# Reading the interface between a minibinder and CoA pyrophosphatase

The target, CoA pyrophosphatase from Xanthomonadales: MRCTPGRRRAAMSDALVARLRRALHPLDAPPCGACWNASELEDLVDLSTLLDAAVLVGLVPRADGLQVLLTRRSDGLRQHGGQVSFPGGRVDAGDVDALHAALRETREEVGIPAALLAPLGYLQPLATVTGFRVLPVVALVDPAYVATPDPAEVAEVFEVPLAFLLDPTSRSERRFEHEGRARRVWEYRYPDQRIWGATASMLLNLHDRLEAAG

The starting minibinder: MEDELRRVLMDRFGFTEEEFEEFMEKGEYEFEYDENQKISIKKNGDSFIFRDKNGKIIIKLSEIILEKLFF

In silico complex, binder last:
């Protein structure tokens, strides 16, 4: 009755990682083109003035599948609690590139050292209404990691199943109108954490790229 | 809305609480961001307009944009 689960899980994990690599811009060729959401924001932000930022899209391999590493910000002053985001921040003058910025910010914000991170590649860059060009760095995270969040910035570090986030029934679309222009935003809820804004947009990009990779 | 704007100015642009309060009182503020990059902010109705040193609009935020698109 007992199979050899380790072999099957390893083969499935290798196949998923291979699909991820096909879905991502390779590490040695980071994307240099326009933000995929440029047309959605060009009336709100001068896209030629965006500042570079990077985030870490951390994928934690566990027995029941890959989990997405997320944070809840410490500064939730409203009835909603803090906003959910990936670890990350602005690319500083001392960073060699966006990859190194994402690694540095992850260590600073959540205490996970670069030795526990295995970068795979990049999603497409995203523009934010606050004037950033955010480059998401996708990486595998050693499941033995121990988060030590910086309480000044991060209230909580948590994981959400990738399978949940990739299921189209898990996300909701909201529409609103602003200055005569219809806009769409996306949201997930898991189980009581609201994931929205730029974080949700990046997860949608991951979904779309995985679909295209086939 | 004021709390979301406070966070943008303090987190994104490095404002102190005093600088934020000064902006809210005057409805406009000018500061340097990254050596020699001057940015001005002006309240225009329910919108906040950020301009570079040449007067070009670089960011336009409103209450609904802060509520629906900001994270």
């Amino acid at each position: 009755m007992r199979c050899t689960p380790g072999r099957r899980r390893a083969a499935m994990s290798d196949a998923l990682v291979a699909r991820l690599r096909r879905a991502l811009h390779p590490l040695d060729a980071p994307p240099c083109g326009a933000c995929w959401n440029a047309s959605e924001l060009e009336d709100l932000v001068d896209l030629s003035t965006l500042l570079d930022a990077a985030v870490l899209v951390g994928l934690v391999p566990r027995a029941d599948g890959l989990q997405v590493l997320l944070t809840r910000r410490s500064d939730g002053l409203r009835q909603h609690g803090g906003q959910v985001s990936f670890p990350g921040g602005r690319v500083d003058a001392g960073d060699v590139d966006a990859l190194h910025a994402a690694l540095r910010e992850t260590r600073e914000e959540v205490g996970i050292p670069a030795a526990l991170l295995a970068p795979l590649g990049y999603l497409q860059p995203l523009a934010t209404v606050t004037g950033f060009r955010v480059l998401p760095v996708v990486a595998l995270v050693d499941p033995a990691y121990v988060a030590t969040p910086d309480p000044a910035e991060v209230a909580e570090v948590f994981e959400v199943p990738l399978a949940f986030l990739l299921d189209p029934t898990s996300r909701s679309e909201r529409r609103f109108e602003h200055e005569g222009r219809a806009r769409r935003v996306w949201e997930y809820r898991y189980p009581d954490q609201r994931i929205w804004g730029a974080t949700a947009s990046m997860l949608l990009n991951l979904h779309d790229r995985l679909e295209a990779a086939g | 809305m004021e709390d979301e704007l406070r966070r943008v100015l303090m987190d994104r642009f490095g404002f102190t609480e005093e600088e934020f309060e000064e902006f809210m009182e005057k409805g406009e503020y000018e500061f340097e961001y990254d050596e020699n990059q001057k940015i001005s902010i002006k309240k225009n109705g329910d919108s906040f307009i950020f301009r570079d040193k040449n007067g070009k609009i670089i960011i336009k935020l409103s209450e609904i944009i802060l509520e629906k698109l900001f994270f």

The target's site includes the L44 to L51 stretch, Q83, R90, V129 to F132, F176 to E179, V185 and W196 to T199. All structures and binding effects here come from computation, not experiment. Each mutant is compared with the template, the best design so far. Replacements are in the binder, and contact partners belong to the target.

## 1. Positions 64, 70 and 71

Binder I64, in helix 3, packs against F176 and H178, while F70 and F71 in the tail touch T130 and Q83 respectively. What happens to predicted binding with I to E at position 64, F to V at 70 and F to N at 71?

It probably improves greatly, and this mutant becomes the template. E64 hydrogen-bonds to H178, V70's backbone to Q83, and N71 to T199 and the W196 backbone, although binder D3 loses its salt bridge to R78. Polar partners may suit this patch, but the replacements' shares cannot be separated here.

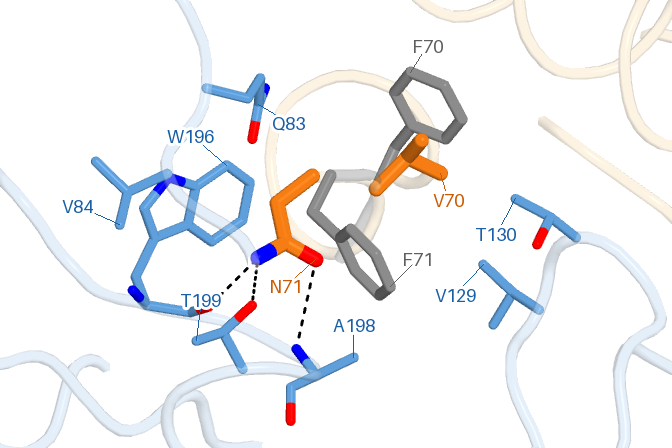
F to N at 71 and F to V at 70 near Q83, T130, W196 and T199, with old side chains gray, new ones orange and target residues blue. In every panel, a dashed line is a polar contact in that particular model; the text follows the consensus of the predictions, so the two can differ.

## 2. Positions 7, 59 and 69

Binder R7 lies against the like-charged R73, I59 grazes L44 and V129, and L69 packs against F176. Do R to V at position 7, I to T at 59 and L to M at 69 tend to improve or spoil predicted binding?

They tend to spoil it badly. No reliable pose emerges, so contacts cannot explain why.

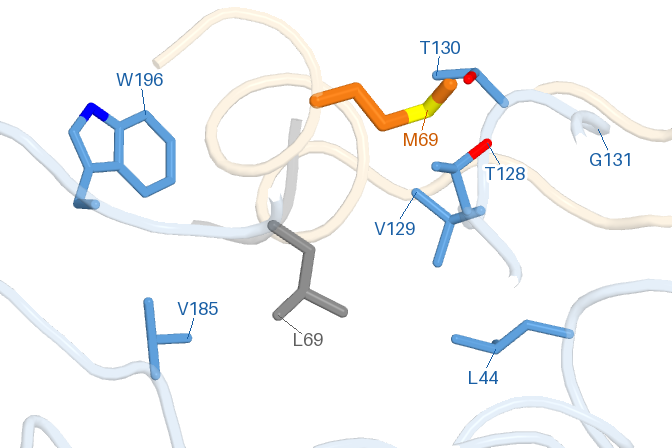
L to M at 69, overlaid on the earlier pose, near L44, V129 and V185.

## 3. Positions 7, 68 and 71

Binder R7 sits by R73, K68 rests on F176, and N71 hydrogen-bonds to W196 and T199. What would you expect from R to L at position 7, K to Q at 68 and N to V at 71?

Probably much weaker binding. L7 only brushes the target, Q68 still meets F176, and V71 packs against Q83. Valine's side chain cannot make asparagine's hydrogen bonds, which may be part of the cost.

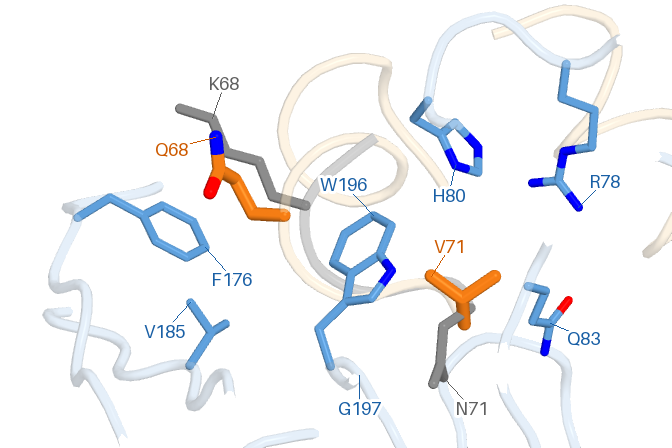
N to V at 71 and K to Q at 68, with Q83, F176 and W196.

## 4. Position 69

Binder L69 ends helix 3 against F176. Would L to M at position 69 alone be preferred over the template?

No, the template is predicted to bind far better, and the mutant has no dependable pose. Methionine is also hydrophobic, so its longer, unbranched shape may be the problem. This replacement could suffice to explain mutant 2.

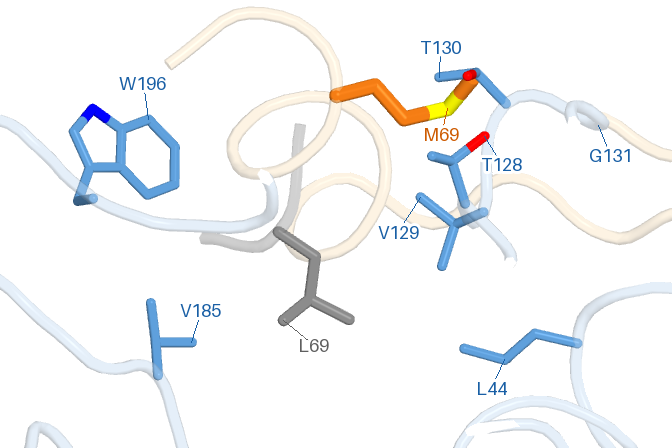
L to M at 69, superposed on the earlier pose, beside V129, V185 and W196.

## 5. Position 14

Binder G14, in the loop after helix 1, makes no lasting target contact. Would the binder bind better or worse after G to D at position 14?

Better, by prediction, and this mutant becomes the template. D14 forms a salt bridge with R90. Binder Y33 and the D11 backbone also gain hydrogen bonds to R90, and binder R7 gains one to Q83. The carboxylate seems to hold the arginine where other groups can reach it.

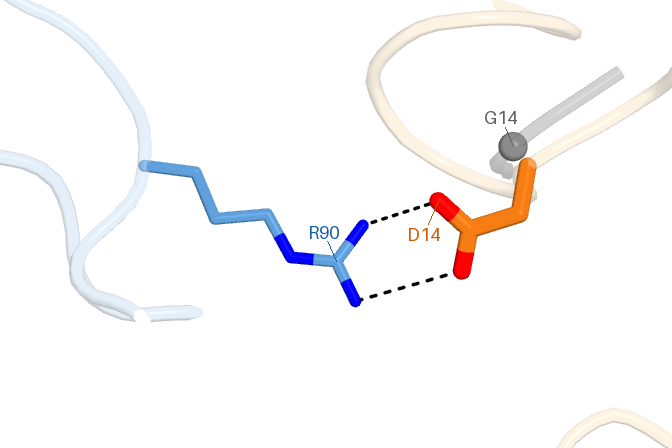
G to D at 14, with the target's R90.

## 6. Positions 3, 58 and 69

Binder D3 grazes L77, and L69 touches F176. I58, in strand 4, pairs its backbone with D46 and packs against D46 and T49. What happens with D to R at position 3, I to V at 58 and L to M at 69?

Predicted binding deteriorates sharply, with no trustworthy pose. M69 did this alone, so little is learned about the other two.

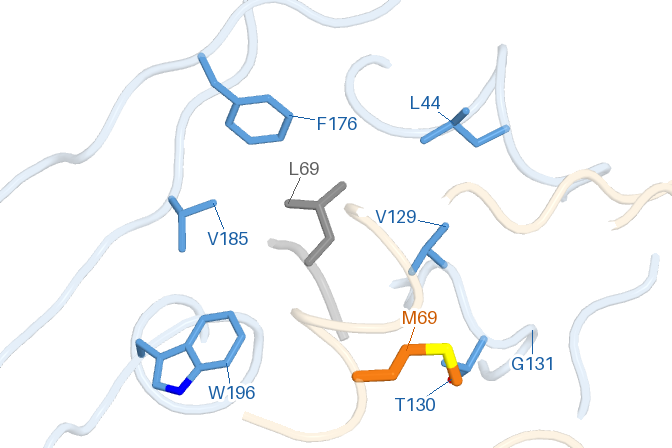
L to M at 69, placed on the earlier pose, near V129, F176 and V185.

## 7. Position 68

Binder K68 lies against F176. Does K to V at position 68 tend to improve or spoil predicted binding?

It tends to spoil it badly. V68 touches F176 and V185, but binder L69 shifts from F176 to V129 and binder S62 loses its hydrogen bond to H178. Valine, branched close to the backbone and poorly suited to helices, may unsettle helix 3.

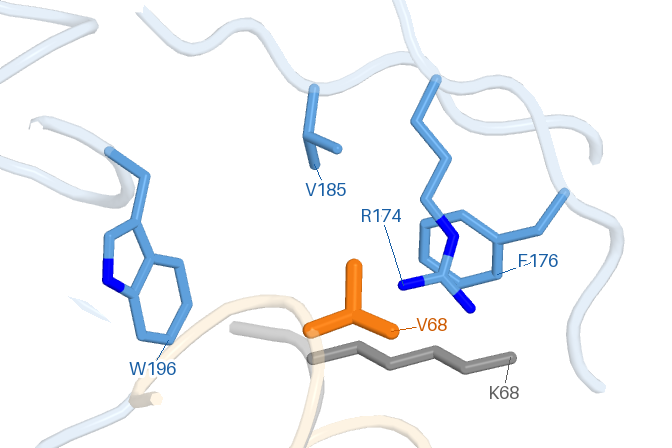
K to V at 68, with F176 and V185.

## 8. Positions 68, 69 and 70

Binder K68 and L69 share F176, and V70 touches T130. What would you expect from K to L at position 68, L to V at 69 and V to L at 70?

Probably weaker binding. L68 meets F176 and V185, V69 moves to V129, and L70 to W196. The rearranged packing apparently fits less well, though no single replacement can be blamed.

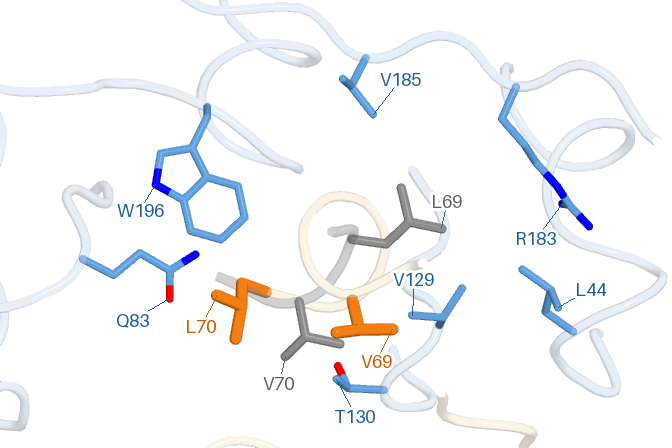
V to L at 70 and L to V at 69, near V129, T130 and W196.

## 9. Position 11

Binder D11, in helix 1, hydrogen-bonds to R90 through its backbone. Would D to N at position 11 be preferred?

No, predicted binding is about equal, so the template stays. N11 keeps the bond, while binder R7 loses its bond to Q83. A backbone contact plausibly has little need of the side chain's charge.

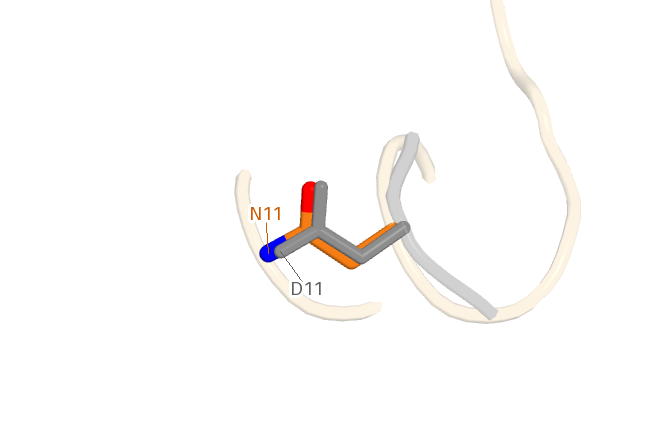
D to N at 11, with no target residue near enough to draw.

## 10. Positions 33, 58 and 68

Binder Y33, in strand 1, packs against L51 and hydrogen-bonds to R90. I58 touches D46 and T49, and K68 touches F176. Is binding better or worse after Y to M at position 33, I to V at 58 and K to V at 68?

Much worse, the prediction says. M33 has no stable contact, V58 keeps the backbone pairing but packs only against T49, and V68 adds V185. Since V68 is costly alone, the price of the others is unclear.

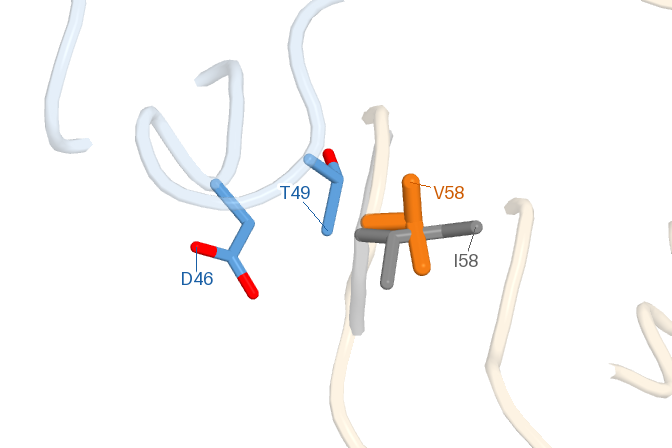
I to V at 58, beside D46 and T49.

## 11. Position 71

Binder N71 packs against Q83 and W196, bonding to Q83 through its own backbone and to W196's backbone through its side chain. What happens with N to F at position 71?

Predicted binding deteriorates sharply. F71 keeps the packing but trades both hydrogen bonds for a backbone bond to G197. A small polar amide seems to suit this spot better than a ring, suggesting that N71 contributed to mutant 1's gain.

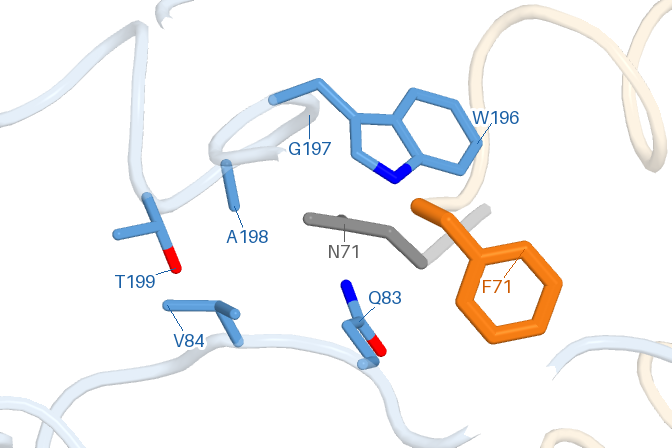
N to F at 71, among Q83, W196 and G197.

## 12. Position 12

Binder R12, in helix 1, hydrogen-bonds to the T49 and G131 backbones and packs against L51, G131 and F132. Does R to Y at position 12 tend to improve or spoil predicted binding?

It tends to spoil it badly. Y12 touches only T130, and the links from binder D11 and D14 to R90 and from R7 to Q83 vanish. Arginine's reach and multiple hydrogen-bond donors probably anchor this whole region.

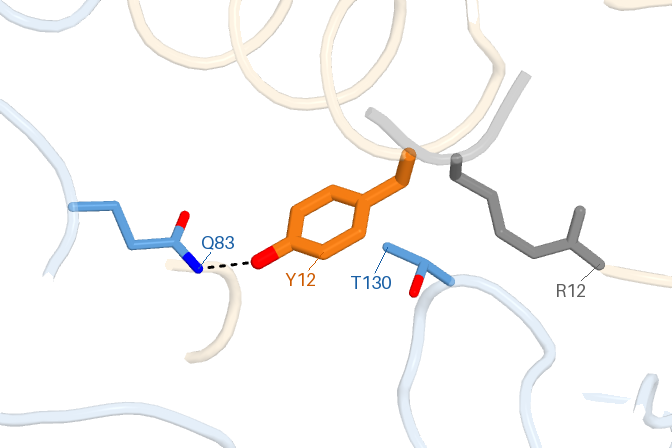
R to Y at 12, with the old binder overlaid on the new pose, near Q83 and T130.

## 13. Position 64

Binder E64 packs against F176 and H178. What would you expect E to K at position 64 to do to binding?

Probably weaken it. K64 keeps both contacts and adds a hydrogen bond to the E177 backbone, so the contacts do not explain the decline.

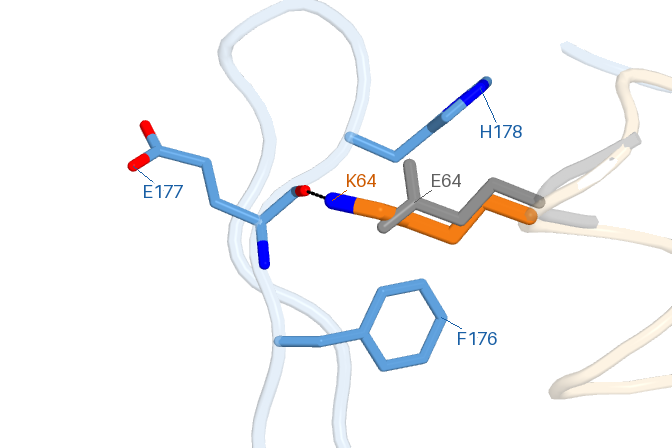
E to K at 64, with F176, E177 and H178.

## 14. Positions 3, 4 and 68

In the binder, D3 brushes L77, E4 has no persistent partner, and K68 rests on F176. Would D to R at position 3, E to R at 4 and K to V at 68 be preferred?

No, the template is predicted to bind better. V68 again reaches V185 as binder L69 leaves F176. The drop is smaller than with V68 alone, though the arginines' glancing contacts offer no clear reason.

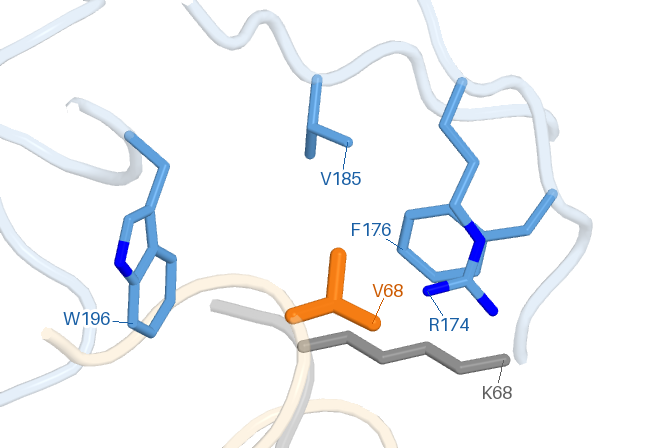
K to V at 68, near R174, F176 and V185.

## 15. Positions 14, 58 and 68

Binder D14 pairs with R90, I58 lies along D46 and T49, and K68 meets F176. Is binding better or worse after D to R at position 14, I to Q at 58 and K to R at 68?

Far worse by prediction, with no convincing pose. R14 would face R90 with like charge, a plausible but unisolated cause.

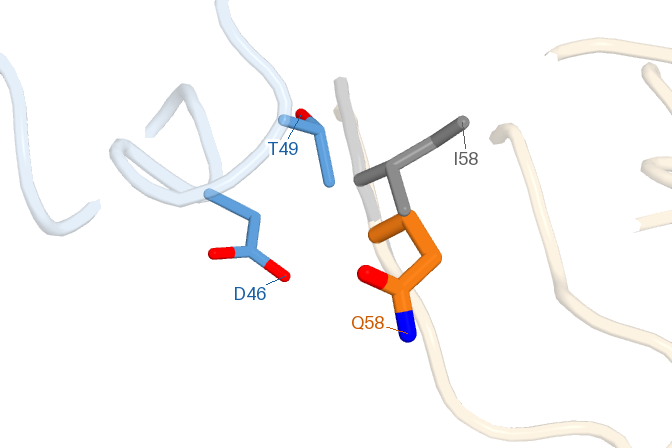
I to Q at 58, superposed on the earlier pose, beside D46 and T49.

## 16. Positions 12, 64 and 65

Binder R12 bridges T49 and G131, E64 touches F176 and H178, and I65 nestles among L44, V129, F176 and H178. What happens with R to G at position 12, E to A at 64 and I to Q at 65?

Predicted binding deteriorates sharply, and no reliable pose remains. Removing arginine's anchor and making a hydrophobic contact polar could both contribute.

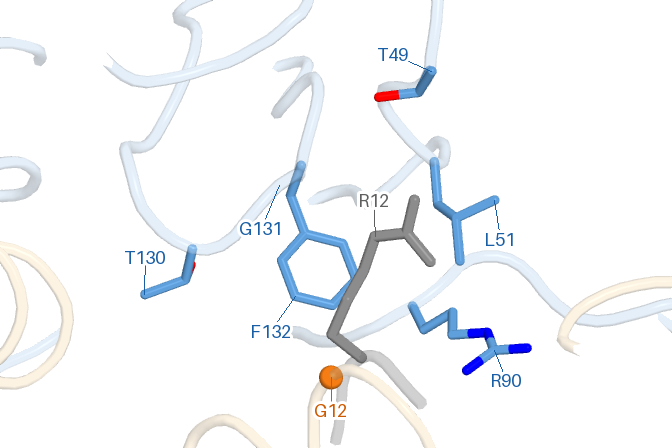
R to G at 12, placed on the earlier pose, near T49, L51, G131 and F132.

## What this target asks of a binder

The best design is mutant 5, which adds D14 to E64, V70 and N71 and is predicted to bind far better than the start: MEDELRRVLMDRFDFTEEEFEEFMEKGEYEFEYDENQKISIKKNGDSFIFRDKNGKIIIKLSEEILEKLVN

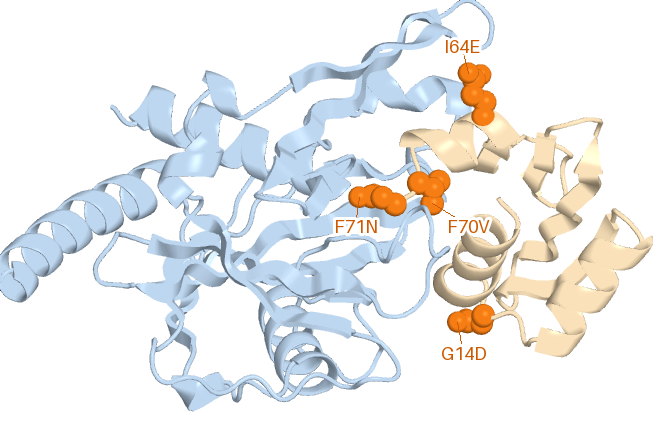
The final complex, with the target pale blue, the binder pale orange and side chains changed from the start as orange spheres.

The predictions favor arginine at binder position 12 for the target's T49 and G131 backbones, aspartate at 14 for R90, and a small polar asparagine at 71 beside Q83 and W196. Against the target's F176, they favor glutamate over lysine at 64, lysine over valine at 68 and leucine over methionine at 69. Position 11 accepts aspartate or asparagine.

Binder Y33, the hydrophobic I65 and V70, and the backbone pairing of I58 and K60 with the target's D46 and L44 also carry the modelled interface, though none is tested alone. The predictions advise against aromatic rings at 12 and 71, and against adding hydrophobic contacts at 68 that draw binder L69 away from the target's F176.